# A minibinder for the Paracoccus head-tail adaptor protein

The target is the head-tail adaptor protein from Paracoccus.

Target sequence: MSEDHLRSGRRRDTVVFQSPVESRDRDGKLVQGWEDQFTVSAHVKPLRGSEAVMQARVSARAPAILSVRLSAQTLRIMADWRAVVEGRIFDLKELPRRTNRPRFLEMLVEAGG

Starting binder: SEEEDIEEFKEMKKYFKKLFKKLAEKVKSSSNPPPVVLQLFERLRHAFEIVLGVEDLDAEEIEEIREFFWSMFRKIMKLLNQ

Modelled complex:
Amino acid sequence: MSEDHLRSGRRRDTVVFQSPVESRDRDGKLVQGWEDQFTVSAHVKPLRGSEAVMQARVSARAPAILSVRLSAQTLRIMADWRAVVEGRIFDLKELPRRTNRPRFLEMLVEAGG
Amino acid sequence: SEEEDIEEFKEMKKYFKKLFKKLAEKVKSSSNPPPVVLQLFERLRHAFEIVLGVEDLDAEEIEEIREFFWSMFRKIMKLLNQ
Repeated sequence: MSEDHLRSGRRRDTVVFQSPVESRDRDGKLVQGWEDQFTVSAHVKPLRGSEAVMQARVSARAPAILSVRLSAQTLRIMADWRAVVEGRIFDLKELPRRTNRPRFLEMLVEAGG
Repeated sequence: SEEEDIEEFKEMKKYFKKLFKKLAEKVKSSSNPPPVVLQLFERLRHAFEIVLGVEDLDAEEIEEIREFFWSMFRKIMKLLNQ
């Protein structure tokens, strides 16, 4: 309810969505990699205060709500993808969902840490 | 016109709703669908639910979404027929 979350409330970030890909190294071992799928404008709202406490667990994870415009690209997002914002990696915790603004999708994400 | 785009989008939704129901029956009747098919089908179902609630797209956005549904449908059908 407070306005202490003003730091990025009006800004749009450039977000690269990546899908998981497996490959084999020289020894034939599976290695987990990531493939860039597309880049879109997004809003990242970090969860703070009581919201962060509700989402936090024993790990030092940084939960956030990622908002993107609905499009043919963002409809492709799957739950095992990740989002990269200025080099910071966010794991998706849910499939994108509609909001009360029908042109936008939101998804809970968590930064690794 | 905007009104023509709204009607076209409504017709597209009706068409893909029917097509999705047929796809759902085919996936359900498959005895051992590959896990990737089930994942893609769930994503397609979720994407379709999202699109059903949207009414204010322009013609270019509508065409891009039509192509998304067709590509997903073709991909799932190809994997089911392997």

All structures and outcomes here are computed, and none has been tested in the laboratory.

## Helices 2 and 3 around target Leu75

I50M + F68Q leaves predicted binding about level with the starting binder, which is the parent. On binder helix 2, Met50 keeps isoleucine's contacts with target Leu75, Arg98 and Leu105 but trades Leu70 for Arg97. On helix 3, polar Gln68 retains target Arg76 and loses Leu75. Binder Val54 and Ile65 gain target Leu70 and Ala72, respectively, perhaps offsetting the losses. The parent stays.

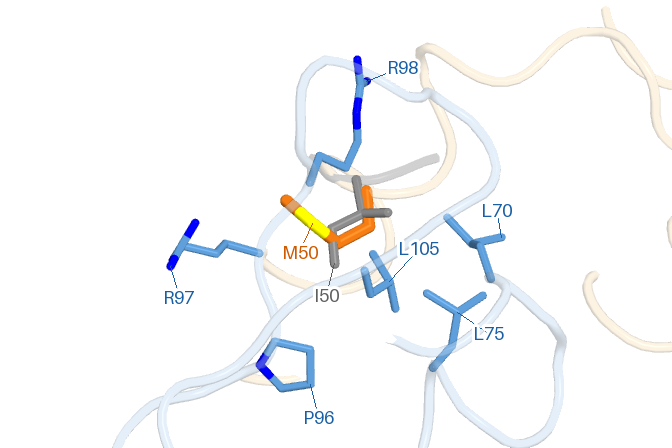
I50M near target Leu70, Leu75, Arg98 and Leu105, with the old side chain gray, the new one orange and the target's residues blue. Only one of the repeated predictions is pictured each time, with dashes for its possible hydrogen bonds; some don't hold up in repeat predictions, and the text doesn't count them.

E64M + F68I is predicted to bind far more weakly, and no reliable complex emerges. In the parent, binder Glu64 only grazes target Ala72, while Phe68 rests against target Leu75 and Arg76. Isoleucine, branched close to the backbone, may fit poorly there, although Met64 could also be responsible.

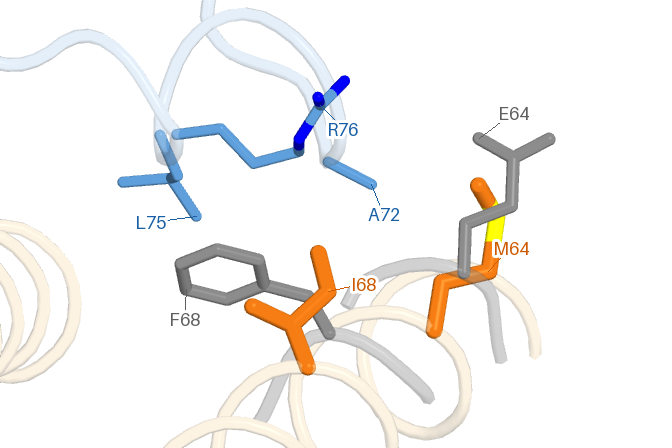
F68I and E64M beside target Ala72, Leu75 and Arg76.

I50A + F68N is a much poorer predicted binder, with an uncertain placement. Alanine is probably too short to reach the surface that binder Ile50 covers, formed by target Leu70, Leu75, Arg98 and Leu105. Asparagine also removes the ring at position 68, so the loss may reflect shrinking both side chains around target Leu75.

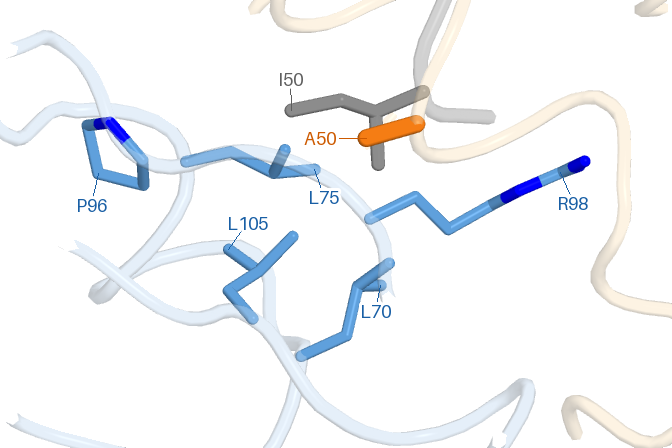
I50A with target Leu70, Leu75, Pro96, Arg98 and Leu105.

A47V + G53E is predicted to impair binding severely and yields no dependable structure. Both helix 2 residues originally make marginal contact, Ala47 with target Leu75 and Gly53 with target Arg98. Glutamate might be expected to pair with that arginine, but there may be no room for it.

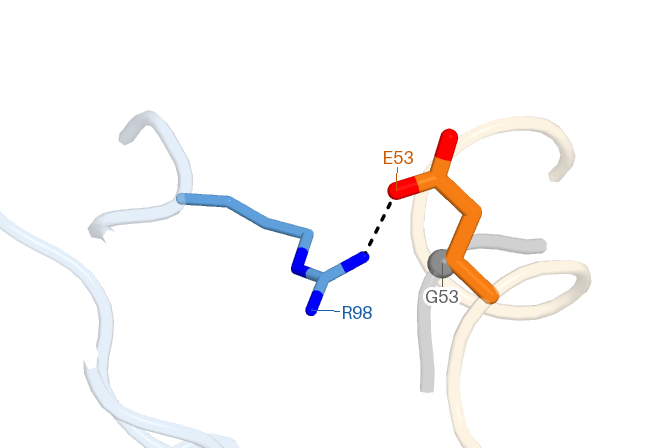
G53E beside target Arg98.

With R43A + A47F, predicted binding is far weaker and the binder has no clear placement. The parent's Arg43, on helix 2, hydrogen-bonds to the backbone of target Leu75 and Ile77 and lies against both, as well as Met78 and Leu95. Alanine cannot span this patch, and a ring at position 47 may crowd target Leu75.

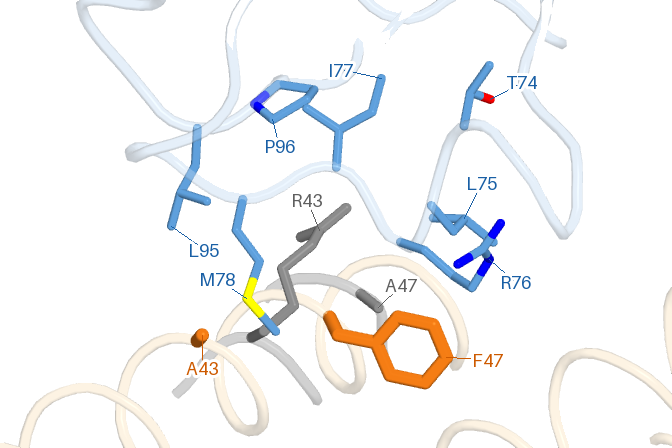
R43A and A47F near target Leu75, Ile77, Met78 and Leu95.

H46N + A47V is a far poorer predicted binder, again without a trustworthy complex. Binder His46 on helix 2 leans on target Leu95 and hydrogen-bonds to the backbone of target Pro96. The smaller asparagine may not manage both, though its effect cannot be separated from that of Val47.

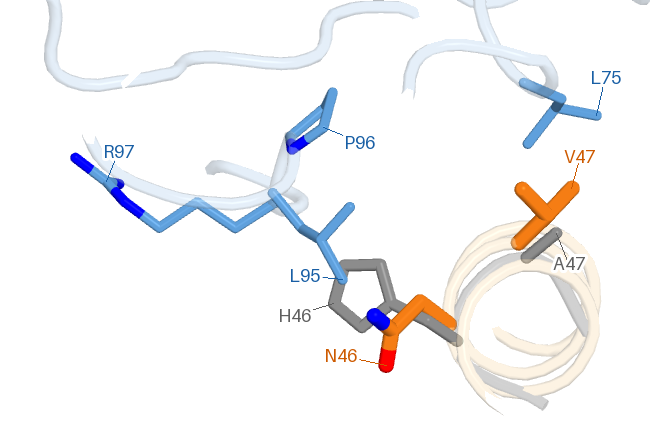
H46N and A47V, overlaid on the parent's pose, with target Leu75, Leu95, Pro96 and Arg97.

G53V + E64V is predicted to weaken binding greatly, leaving the complex unresolved. The original residues only brush target Arg98 and Ala72, respectively, so lost contacts explain little. Both replacements of Gly53 accompany large losses, hinting that a side chain obstructs the approach to target Arg98, but neither is tested alone.

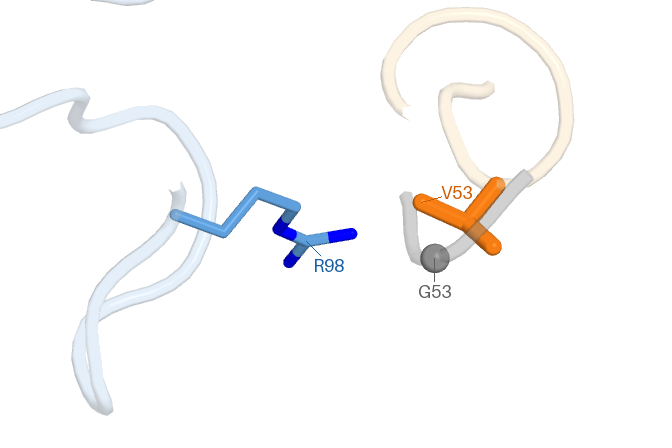
G53V next to target Arg98.

E61I + F68L is predicted to bind far more tightly and becomes the parent. Binder Leu68 keeps target Leu75 and Arg76 and adds Ala72, suggesting that leucine's shape suits this target helix and its adjoining loop. Also on helix 3, Ile61 gives up glutamate's salt bridge to target Arg69 and only skims target Leu70. The contacts point toward Leu68, but the gain belongs to the pair.

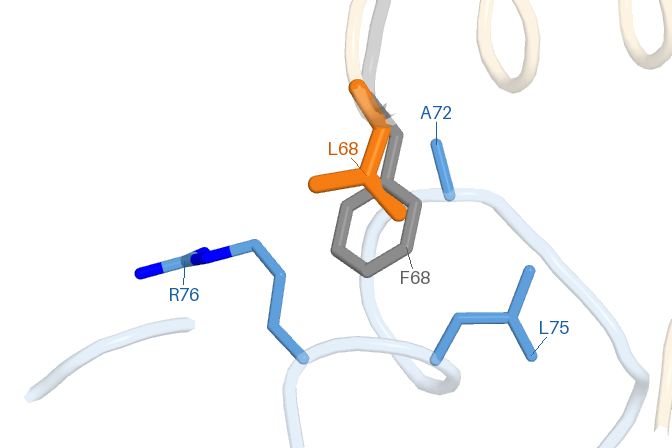
F68L against target Ala72, Leu75 and Arg76.

R43F + A47V is predicted to improve binding further and is carried forward. In the parent, binder Arg43 hydrogen-bonds to the backbone of target Leu75 and Ile77 but packs only against Met78. Phe43 exchanges those bonds for contact with target Arg76, Ile77, Met78 and Leu95, a largely nonpolar patch that plausibly suits a ring. Val47 touches target Leu75, as alanine does in this parent. Its presence here suggests that the earlier losses with A47V depend on the partner swaps or the older parent.

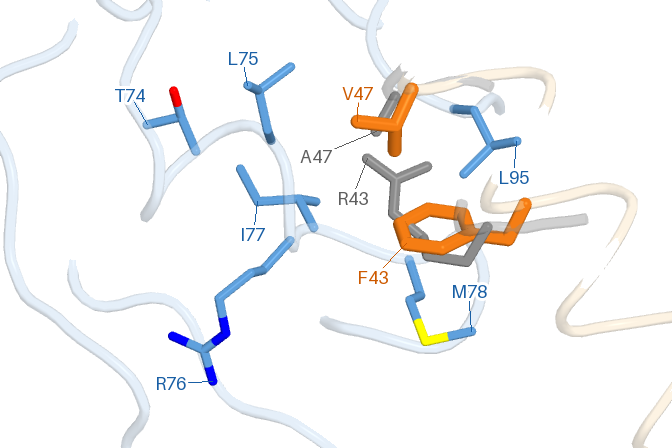
R43F and A47V with target Leu75, Arg76, Ile77, Met78 and Leu95.

V47T + L68M is predicted to bind much more weakly, so the parent stays. Binder Thr47 still meets target Leu75 but brings a hydroxyl to a nonpolar contact. Met68 holds target Leu75 and Arg76 while losing Ala72. Either change could be costly, and a new backbone hydrogen bond from binder Asp56 to target Arg103 does not compensate.

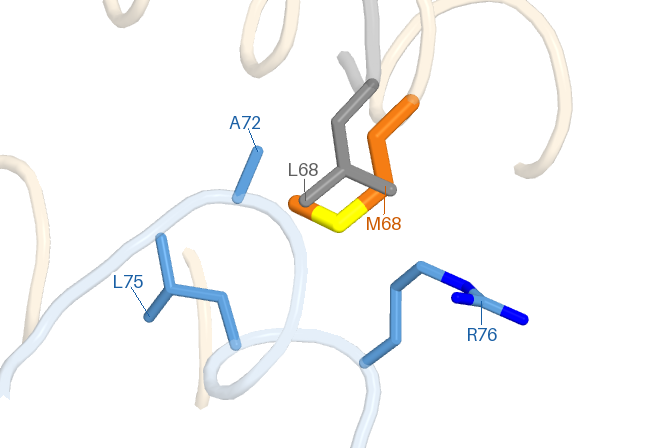
L68M near target Ala72, Leu75 and Arg76.

## Helix 1 and the region around target Arg103

D5N + I61E is a better predicted binder and becomes the parent. Position 5, on binder helix 1, has no lasting target contact before or after, and Ile61 has none in the parent. The restored Glu61 forms a salt bridge, this time with target Arg103. Binder Asp56 switches from a salt bridge to a backbone hydrogen bond with that arginine, and Val54 replaces Leu57 against target Leu70. The new charge pair plausibly helps, although an indirect effect of Asn5 remains possible.

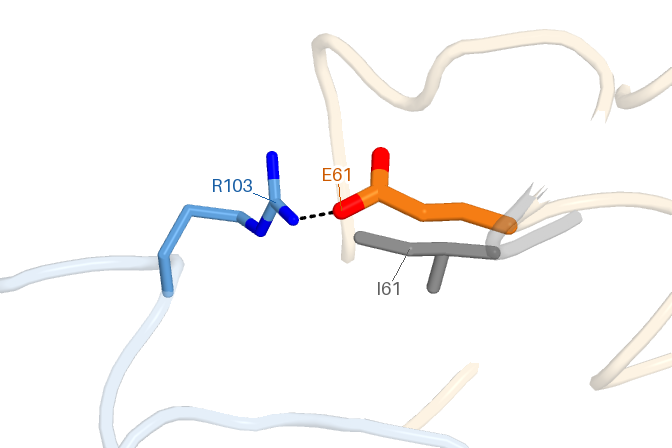
I61E beside target Arg103.

E11A + E55D makes little difference to predicted binding and is not kept. Position 11 on binder helix 1 makes no consistent target contact, and either acid at loop position 55 only grazes target Arg103. Neither site appears to contribute much.

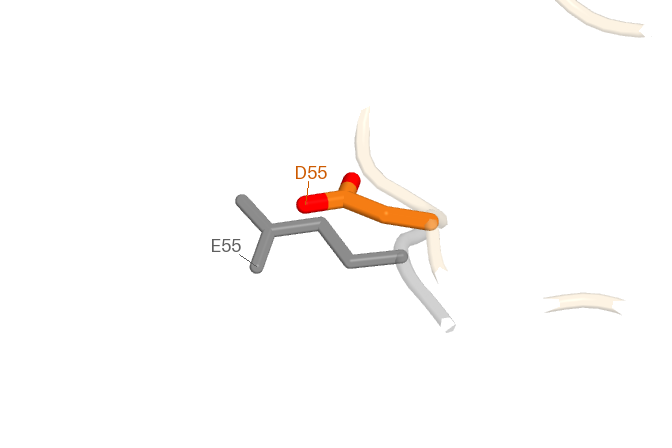
E55D, with no target residue close enough to be drawn.

## The patch around target Met78 and the edges of the interface

F43V + D56E is predicted to impair binding. Of the ring's partners, binder Val43 retains only target Met78. In the binder loop, Glu56 loses the backbone hydrogen bond to target Arg103 and hardly touches it. Binder Val51 also leaves target Leu75, although Ile65 gains target Ala72. The interface probably loosens at both ends.

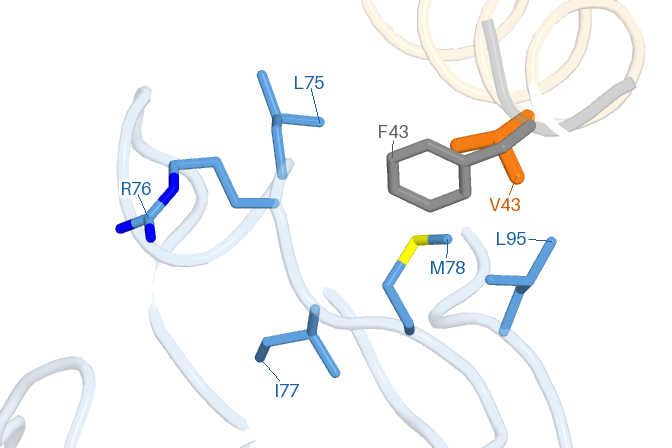
F43V with target Leu75, Arg76, Ile77, Met78 and Leu95.

F43L + L68K is predicted to bind far more weakly, with no credible complex. Leucine may cover less of target Arg76, Ile77, Met78 and Leu95 than binder Phe43 does. Lys68 would place a positive charge beside target Arg76 and nonpolar Leu75, which is probably unfavorable.

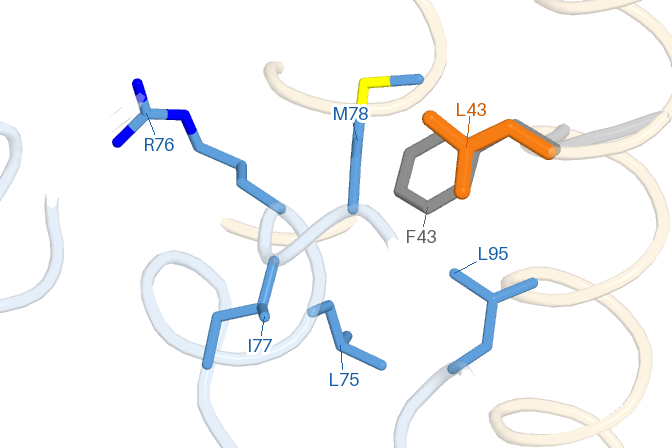
F43L, overlaid on the parent's pose, near target Leu75, Arg76, Ile77, Met78 and Leu95.

L57Q + L68K is likewise a much poorer predicted binder whose position remains uncertain. Leu57, in the binder loop, lies against target Arg103 in the parent, and polar glutamine may weaken that packing. Lys68 is shared with the preceding design, making it the likelier cause without proving it.

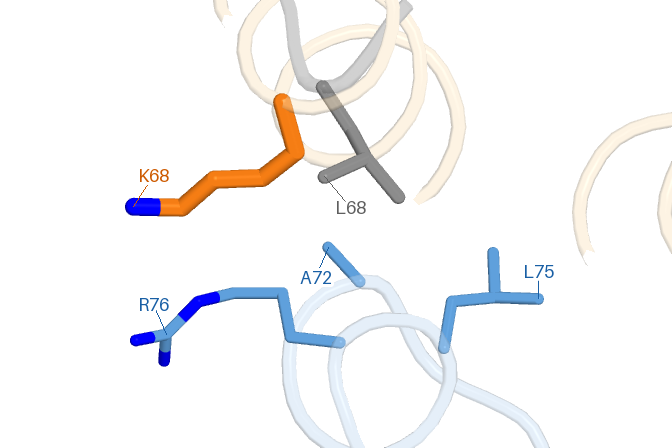
L68K beside target Ala72, Leu75 and Arg76.

F43W + L68Y is predicted to impair binding greatly. Binder Trp43 keeps target Met78 and Leu95 but moves from Arg76 and Ile77 to Ala79 and Asp80. Tyr68 keeps target Arg76 and gains Met78, while leaving Ala72 and Leu75. The larger rings seem to shift away from the center of the site. Binder Asp56 gains a salt bridge to target Arg103 and Ile65 reaches target Ala72, without making up the loss.

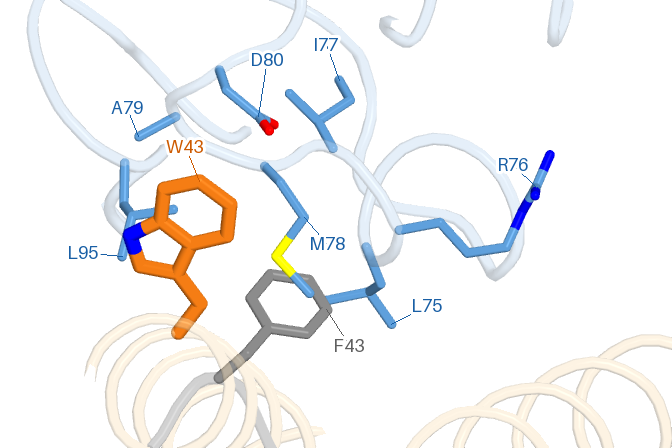
F43W with target Leu75, Arg76, Ile77, Met78, Ala79, Asp80 and Leu95.

## The whole interface

The best design carries D5N + R43F + A47V + F68L, with Glu61 restored. It is predicted to bind far more tightly than the starting binder, and its interface is modelled with confidence.

Final binder: SEEENIEEFKEMKKYFKKLFKKLAEKVKSSSNPPPVVLQLFEFLRHVFEIVLGVEDLDAEEIEEIRELFWSMFRKIMKLLNQ

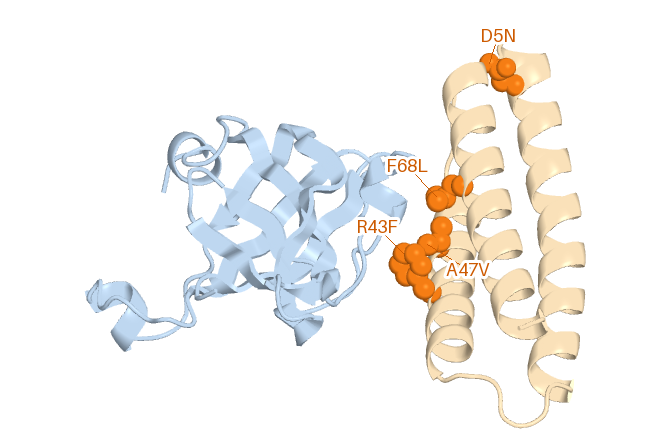
The final complex, with the target pale blue, the binder pale orange and side chains that differ from the start as orange spheres.

The predictions favor surrounding target Leu75 with medium-sized nonpolar side chains: binder Val47, Ile50, Val51, Ile65 and Leu68. Leu68 also reaches target Ala72 and Arg76, while Ile50 extends to target Arg98 and Leu105. At binder position 43, they favor phenylalanine across target Arg76, Ile77, Met78 and Leu95.

Around this core, the favored design hydrogen-bonds binder His46 to the backbone of target Pro96, and the backbone of binder Gly53 to target Arg98. Binder Val54 covers target Leu70. Target Arg103 is met by an acid at binder position 61, the backbone of Asp56 and the nonpolar Leu57.

The predictions disfavor designs with much smaller or larger residues at binder position 43, alanine at 50, threonine or phenylalanine at 47, asparagine at 46, or glutamate or valine at 53. Position 68 appears sensitive to shape and charge: glutamine is tolerated in one pairing, but lysine, tyrosine, methionine, isoleucine and asparagine all accompany large losses. Because every design pairs two swaps, these single-position preferences remain inferences.